The target was an acetyltransferase family protein from Pseudoalteromonas.

Target sequence: MNSHIKQLTSLAQYKAQLTDLLYKCIKSGASLGFNIDVDKQQLSAYWEETNTQLQSRMFLGYFIKNTLVGCVHYTQCQKQNGLHRAEIEKLLVHPQYQRLGVASALMHSIENEATKQGIELLVLDTQTGDKSEYFYQKVKYTKSGVTPHFVSDSKGGFFSTSYYFKILLPTSQINKTACGVASLIT

Starting binder sequence: SRRRLLRRTHEALEKIVRIMQAGGYTAQQHRQFRQIQRLVERLQANPGDRAALQALADLVERVLRALQ

This is the structural model for those sequences.
Amino acid sequence: MNSHIKQLTSLAQYKAQLTDLLYKCIKSGASLGFNIDVDKQQLSAYWEETNTQLQSRMFLGYFIKNTLVGCVHYTQCQKQNGLHRAEIEKLLVHPQYQRLGVASALMHSIENEATKQGIELLVLDTQTGDKSEYFYQKVKYTKSGVTPHFVSDSKGGFFSTSYYFKILLPTSQINKTACGVASLIT
Amino acid sequence: SRRRLLRRTHEALEKIVRIMQAGGYTAQQHRQFRQIQRLVERLQANPGDRAALQALADLVERVLRALQ
């Protein structure tokens, strides 16, 4: 199976595939900030808006042959004292391509890109009690808290969100430290 | 000897690096690695600082033991 992960520096040429991917994830029950009855035009507009903001984002797509079957991005904080942190958003895997390691591969790749860019903290949140909590724990994210009343269920009830983080050491800092000790041996 | 202690410390630090790069690490482990960095910088600025060398060797060993 020919598969690869690619940074998307523009979303325009992938808008139809990204819209279909997001739509199918929502219809399968994922809590992604949209009501279940959302239409595709609203989702297309969401991706158009996201595309205008790519300067502060790292966006990865997972492809099998020429089909986009998953994505993830991070958004770097733009505050002067927050440039070292980023938020992981919209980890999506097409429902028909689940259990193929797509989500794990996307997370490993975006963490590698974050490390290359000098990001030292990744944060994310996901619906409390969802199976995604087990996934994020398996890929070594640490739970930091729960916020109640985060998502409306449209029937007067609410769902909580669970916050997770991972601290990264940039590869250059790690290598510099090891090289620094090696240089003292001579 | 100083050379032997530095060599063992470097070997342990390379193990720490491999383990941390292969998986996640806690906020405590991140702080400990920053302490390691500061000690290496002290030794680079003053290679004869025996207290810094001993502190570095002890900290690297503790961190490696906690990661294994």

All structures and binding outcomes described here came from computational prediction, and none was measured.

## Round 1: position 30

His30Leu, in the binder's second helix, left the ranking essentially unchanged. The substitution replaced a polar ring with a branched hydrocarbon, but neither version could be placed reliably on the target. The starting design remained the reference.

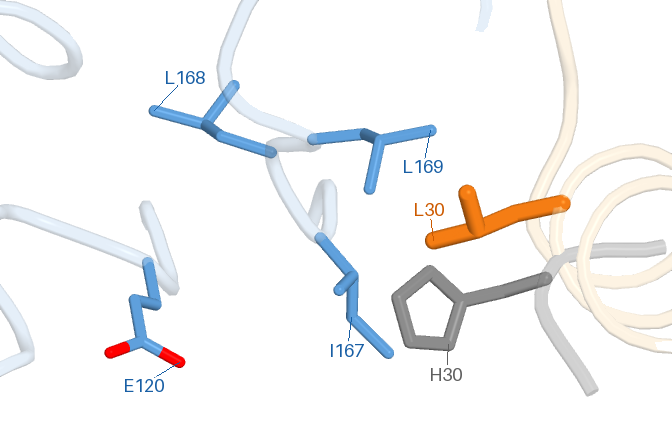
His30Leu near target Glu120, Ile167, Leu168 and Leu169, with the old side chain gray, the new one orange and target residues blue. Here and below, any dashes link polar atoms that lie close in one sampled model; only those that persist from model to model count as bonds in the text.

## Round 2: positions 13 and 33

Leu13Met in the first helix and Phe33Gln in the second were together predicted to be tolerated. One made a hydrophobic side chain more flexible, and the other exchanged an aromatic ring for an amide. The binding mode stayed uncertain, and neither was kept.

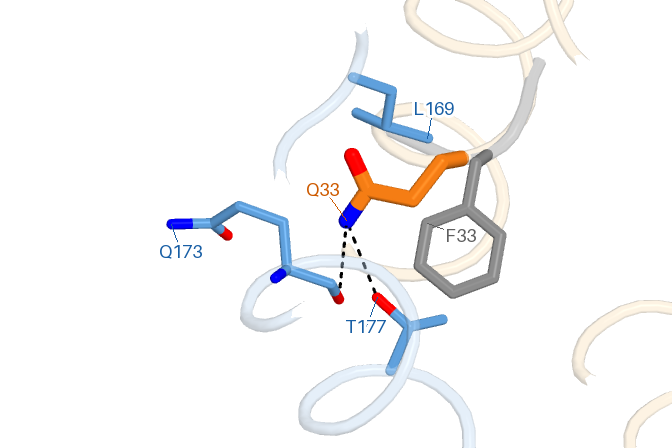
Phe33Gln near target Leu169, Gln173 and Thr177, with the old binder laid onto the new pose.

## Round 3: position 27

With Ala27Asp, the binder ranked about level with the reference. A negative charge early in the second helix brought no dependable docking arrangement, so alanine stayed.

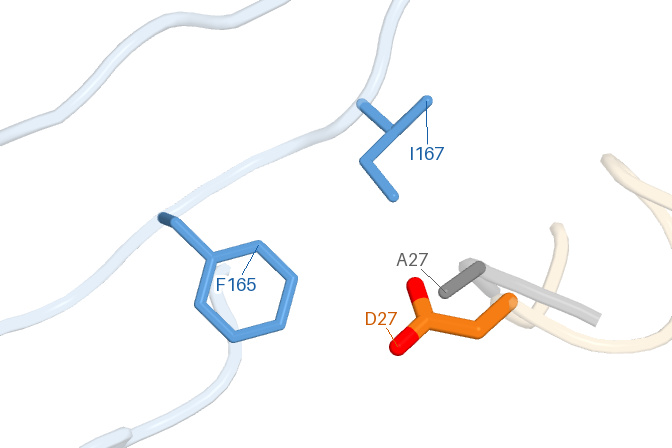
Ala27Asp shown with target Phe165 and Ile167.

## Round 4: position 10

His10Leu was expected to have little effect on affinity. Making this first-helix position hydrophobic was not enough to settle the binder on the target, and the substitution was dropped.

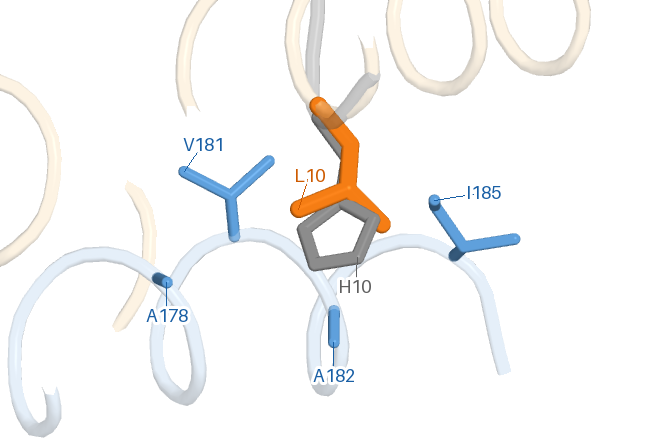
His10Leu shown with target Ala178, Val181, Ala182 and Ile185.

## Round 5: position 64

Leu64Glu was predicted to be tolerated. It put a charge in place of a hydrophobic side chain in the third helix, but with both complexes uncertain, the tie said little about that site. Leucine was retained.

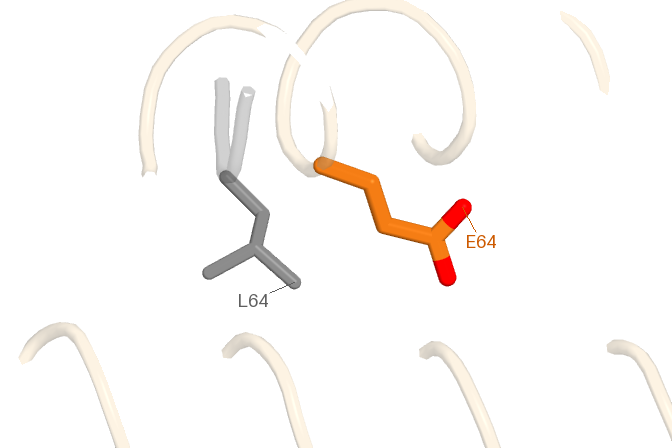
Leu64Glu with the old binder laid onto the new pose and no target residue close enough to draw.

## Round 6: position 36

Ile36Ala made a predicted binder neither better nor poorer than the reference. Trimming this second-helix side chain to a methyl group left the placement unresolved, and the change was not adopted.

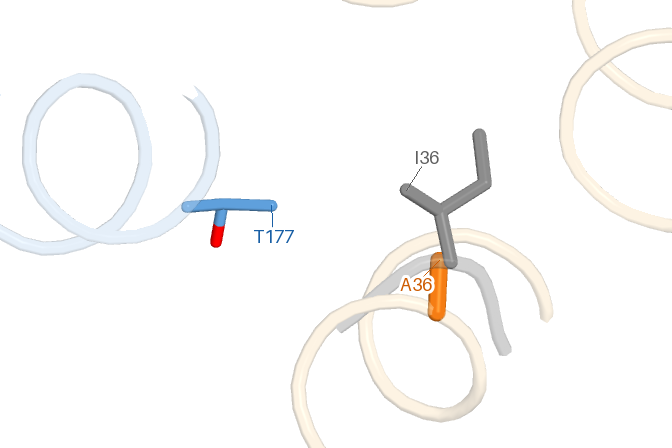
Ile36Ala shown with target Thr177.

## Round 7: position 6

Leu6Tyr ranked worse and was discarded. A larger, rigid ring bearing a hydroxyl may have suited this part of the first helix less well, although there were no trustworthy contacts to explain the decline.

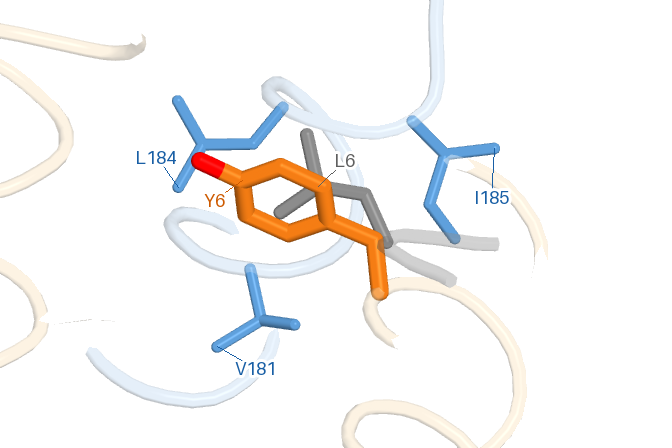
Leu6Tyr shown with target Val181, Leu184 and Ile185.

## Round 8: position 3

The ranking held roughly steady with Arg3Lys. This conservative exchange preserved a positive charge near the start of the first helix and left the pose as doubtful as before. Arginine stayed.

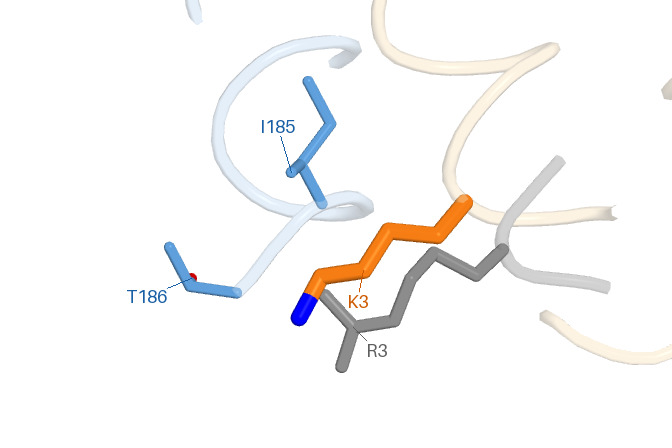
Arg3Lys shown with target Ile185 and Thr186.

## Round 9: position 40

Val40Met was predicted to be damaging. A compact, branched side chain in the second helix became longer and more flexible, but no reliable interface was available to show why that mattered. The starting design was still the reference.

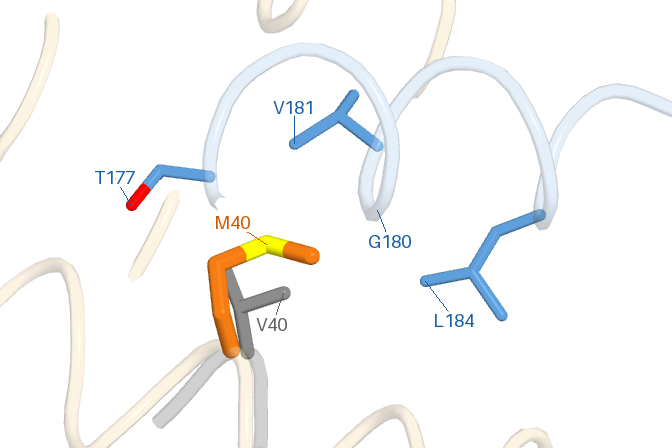
Val40Met shown with target Thr177, Gly180, Val181 and Leu184.

## Round 10: position 17

Val17Ile produced a better predicted binder and became the reference. Where the valine version had lacked a credible pose, Ile17 in the first helix now rested against Ile174 of a target helix. Isoleucine keeps valine's branching and adds one carbon, and that extra reach plausibly let two hydrophobic side chains meet and helped fix the binder's position.

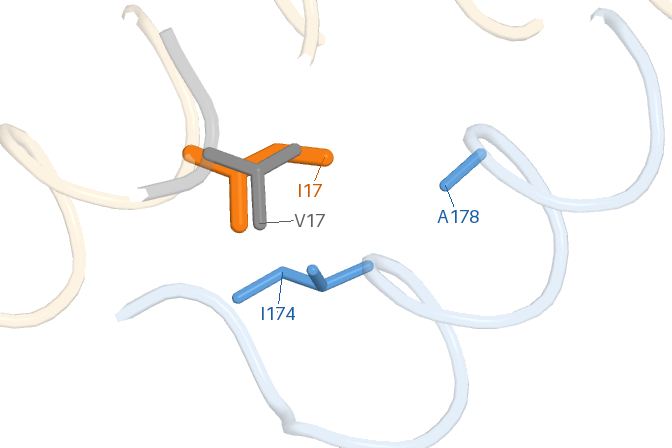
Val17Ile shown with target Ile174 and Ala178.

## Round 11: position 30

His30Phe, made on the new reference, was expected to reduce affinity. His30 had lain against target Ile167 and formed a hydrogen bond to the backbone of Leu168. Phenylalanine cannot make that bond, and with it the complex lost its well-defined pose. The polar link may have mattered in this arrangement, so far as an uncertain structure allowed any inference. The reference kept histidine.

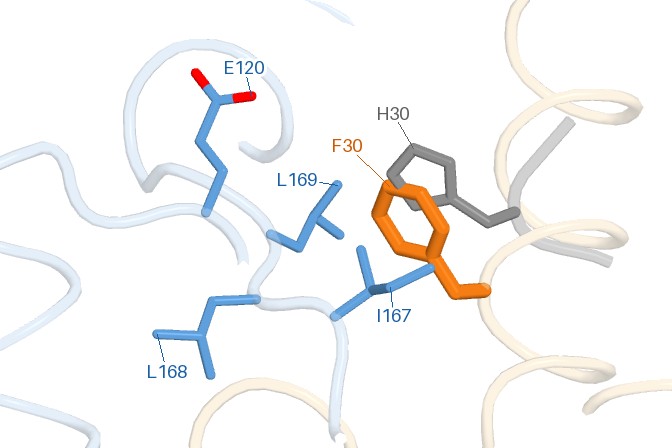
His30Phe shown with target Glu120, Ile167, Leu168 and Leu169.

## Round 12: position 43

Leu43Phe gave a poorer predicted binder and was rejected. Leu43, in the second helix, had made a hydrophobic contact with target Leu184, whereas the variant could not be docked with confidence. Both side chains are nonpolar, which suggested that the ring's size or flat shape was the difficulty.

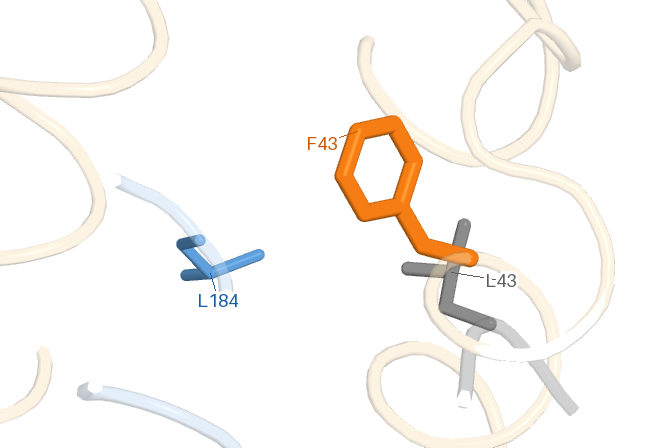
Leu43Phe shown with target Leu184.

## Round 13: position 14

Glu14Arg was predicted to be tolerated. The first-helix glutamate had only grazed target Ala178, and arginine found no consistent partner. Indifference to a charge reversal suggested a position at the margin of the interface. Glu14 was retained.

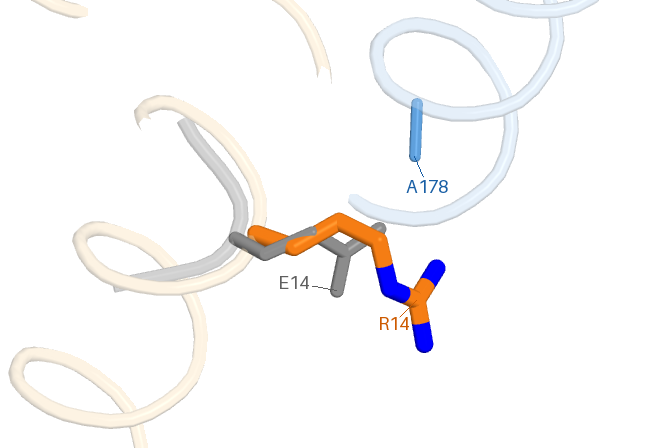
Glu14Arg shown with target Ala178.

## Round 14: position 41

Glu41Tyr ranked below the reference and was not kept. From the second helix, Glu41 had formed a salt bridge with target Lys176, while the neutral tyrosine made no lasting contact. Giving up a charge pair with nothing in return was a plausible cause.

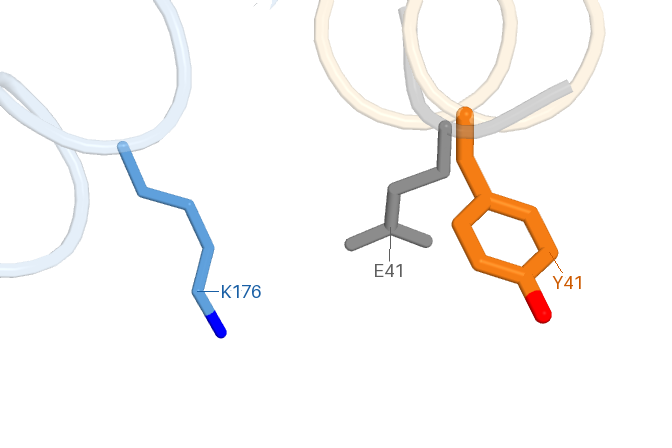
Glu41Tyr shown with target Lys176.

## Round 15: position 25

Tyr25Gly ranked far better and became the reference. Tyr25, in the loop between the first two helices, had hydrogen-bonded to the backbone of target Ile167, Leu168 and Leu169 and leaned against the first two of these. Glycine had no persistent contact with the target.

The rest of the interface rearranged. Binder His10 gained a hydrogen bond to the backbone of target Ala178, Ile17 reached target Leu169, and Phe33 met target Gln173. Meanwhile, binder Leu13 lost its contact with target Val181, His30 lost its hydrogen bond to Leu168, and the salt bridge from Glu41 to Lys176 disappeared, so that pair was not indispensable.

The local contacts alone did not explain the gain. Removing the bulky ring, or making the loop more flexible, may have allowed both helices to sit more favorably. A residue rich in contacts could thus have been holding the binder in an inferior position.

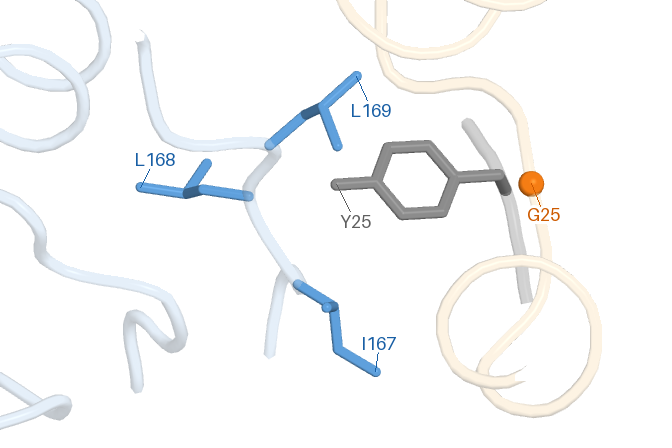
Tyr25Gly shown with target Ile167, Leu168 and Leu169.

## Round 16: position 21

Gln21Glu was predicted to be damaging, and glutamine stayed. Both side chains lay against target Ile174 from the first helix. Elsewhere, binder Leu13 regained target Val181, but His10 lost its hydrogen bond to Ala178, Ile17 left Leu169, and Gln37 left Thr177. Glutamate has nearly the same shape as glutamine, so the likely problem was a charge beside a hydrophobic residue, where it would be costly to shield from water.

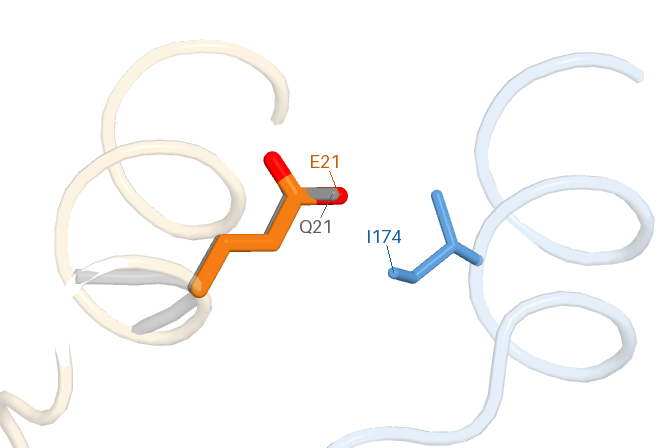
Gln21Glu shown with target Ile174.

## Round 17: positions 10 and 30

His10Met and His30Phe together were expected to enhance affinity, and both entered the reference. His10 had hydrogen-bonded to the backbone of target Ala178 and touched Val181, Ala182 and Ile185. Met10 made a narrower, nonpolar contact with Ala178 and Val181. Phe30 kept the histidine's contacts with target Ile167 and Leu168 and added Leu169. Binder Ile17 parted from Leu169, and Gln37 from target Thr177.

Both new side chains faced hydrophobic surfaces, which may have suited them, but neither could be credited separately. His30Phe alone had ranked worse in round 11, when His30 still had a backbone hydrogen bond to lose. That bond had since gone with Tyr25Gly, possibly making phenylalanine easier to accept, though Met10 might instead have offset a continuing cost. Leucine at either position had been neutral in the poorly placed starting design, so hydrophobicity alone was no guarantee.

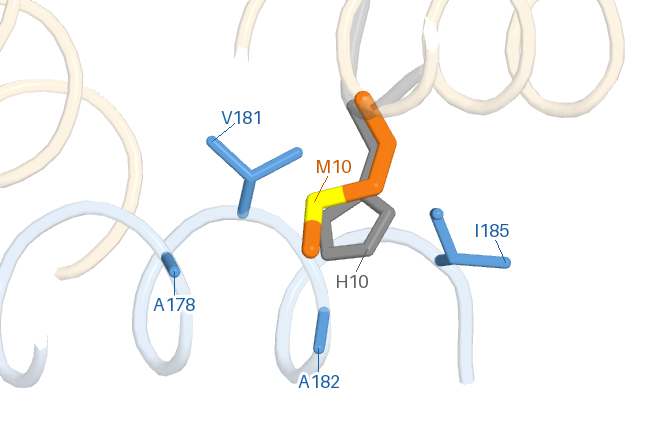
His10Met shown with target Ala178, Val181, Ala182 and Ile185.

## Round 18: position 20

Met20Tyr made a far poorer predicted binder and was rejected. Met20, in the first helix, had nestled against target Leu169, and with tyrosine the complex no longer had a reliable pose. A flexible methionine can adapt to a tight hydrophobic space, whereas the rigid ring may have crowded it or buried an unpaired hydroxyl.

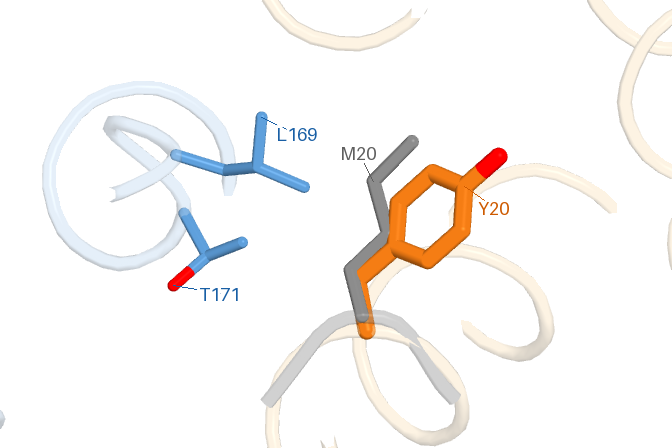
Met20Tyr shown with target Leu169 and Thr171.

## The resulting design and the target's preferences

The best design was the reference from round 17, carrying His10Met, Val17Ile, Tyr25Gly and His30Phe. It ranked far better than the start and had a confidently predicted interface.

Final binder sequence: SRRRLLRRTMEALEKIIRIMQAGGGTAQQFRQFRQIQRLVERLQANPGDRAALQALADLVERVLRALQ

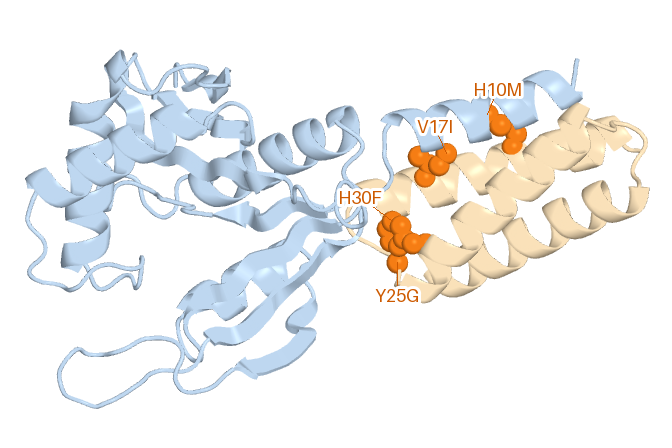
The whole final complex, with the target pale blue, the binder pale orange and side chains that differ from the start as orange spheres.

The predictions favored a mainly hydrophobic face, built from the binder's first two helices, covering the target helix from Gln173 to Ile185 and the preceding Ile167 to Leu169 stretch. At one end, binder Met20, Phe30 and Phe33 gathered around target Leu169, while Ile17 and Gln21 covered Ile174. In the middle, binder Leu13 and Phe33 met target Thr177, Met10 met Ala178 and Val181, and Val40 lay over Gly180 and Val181. At the other end, binder Leu6 and Leu43 contacted target Leu184, with Leu6 and Arg7 against Ile185.

Polar links completed the modelled interface. Binder Arg34 formed a salt bridge with target Glu120, Gln37 hydrogen-bonded to Gln173, and Arg2 to the backbone of Leu184. None of these three binder positions was varied, so their importance remained untested.

Among the side chains tried, the predictions preferred isoleucine at binder position 17, flexible methionine at 20, uncharged glutamine at 21 and glycine in the loop at 25. Methionine at 10 and phenylalanine at 30 were favored as a pair once that glycine was present. Leucine at 6 and 43 and valine at 40 were preferred to larger replacements, though the comparisons at 6 and 40 came from uncertain poses. The predictions argued against aromatic rings at 6, 20, 25 and 43, a negative charge beside target Ile174, and tyrosine in place of Glu41 while it paired with target Lys176.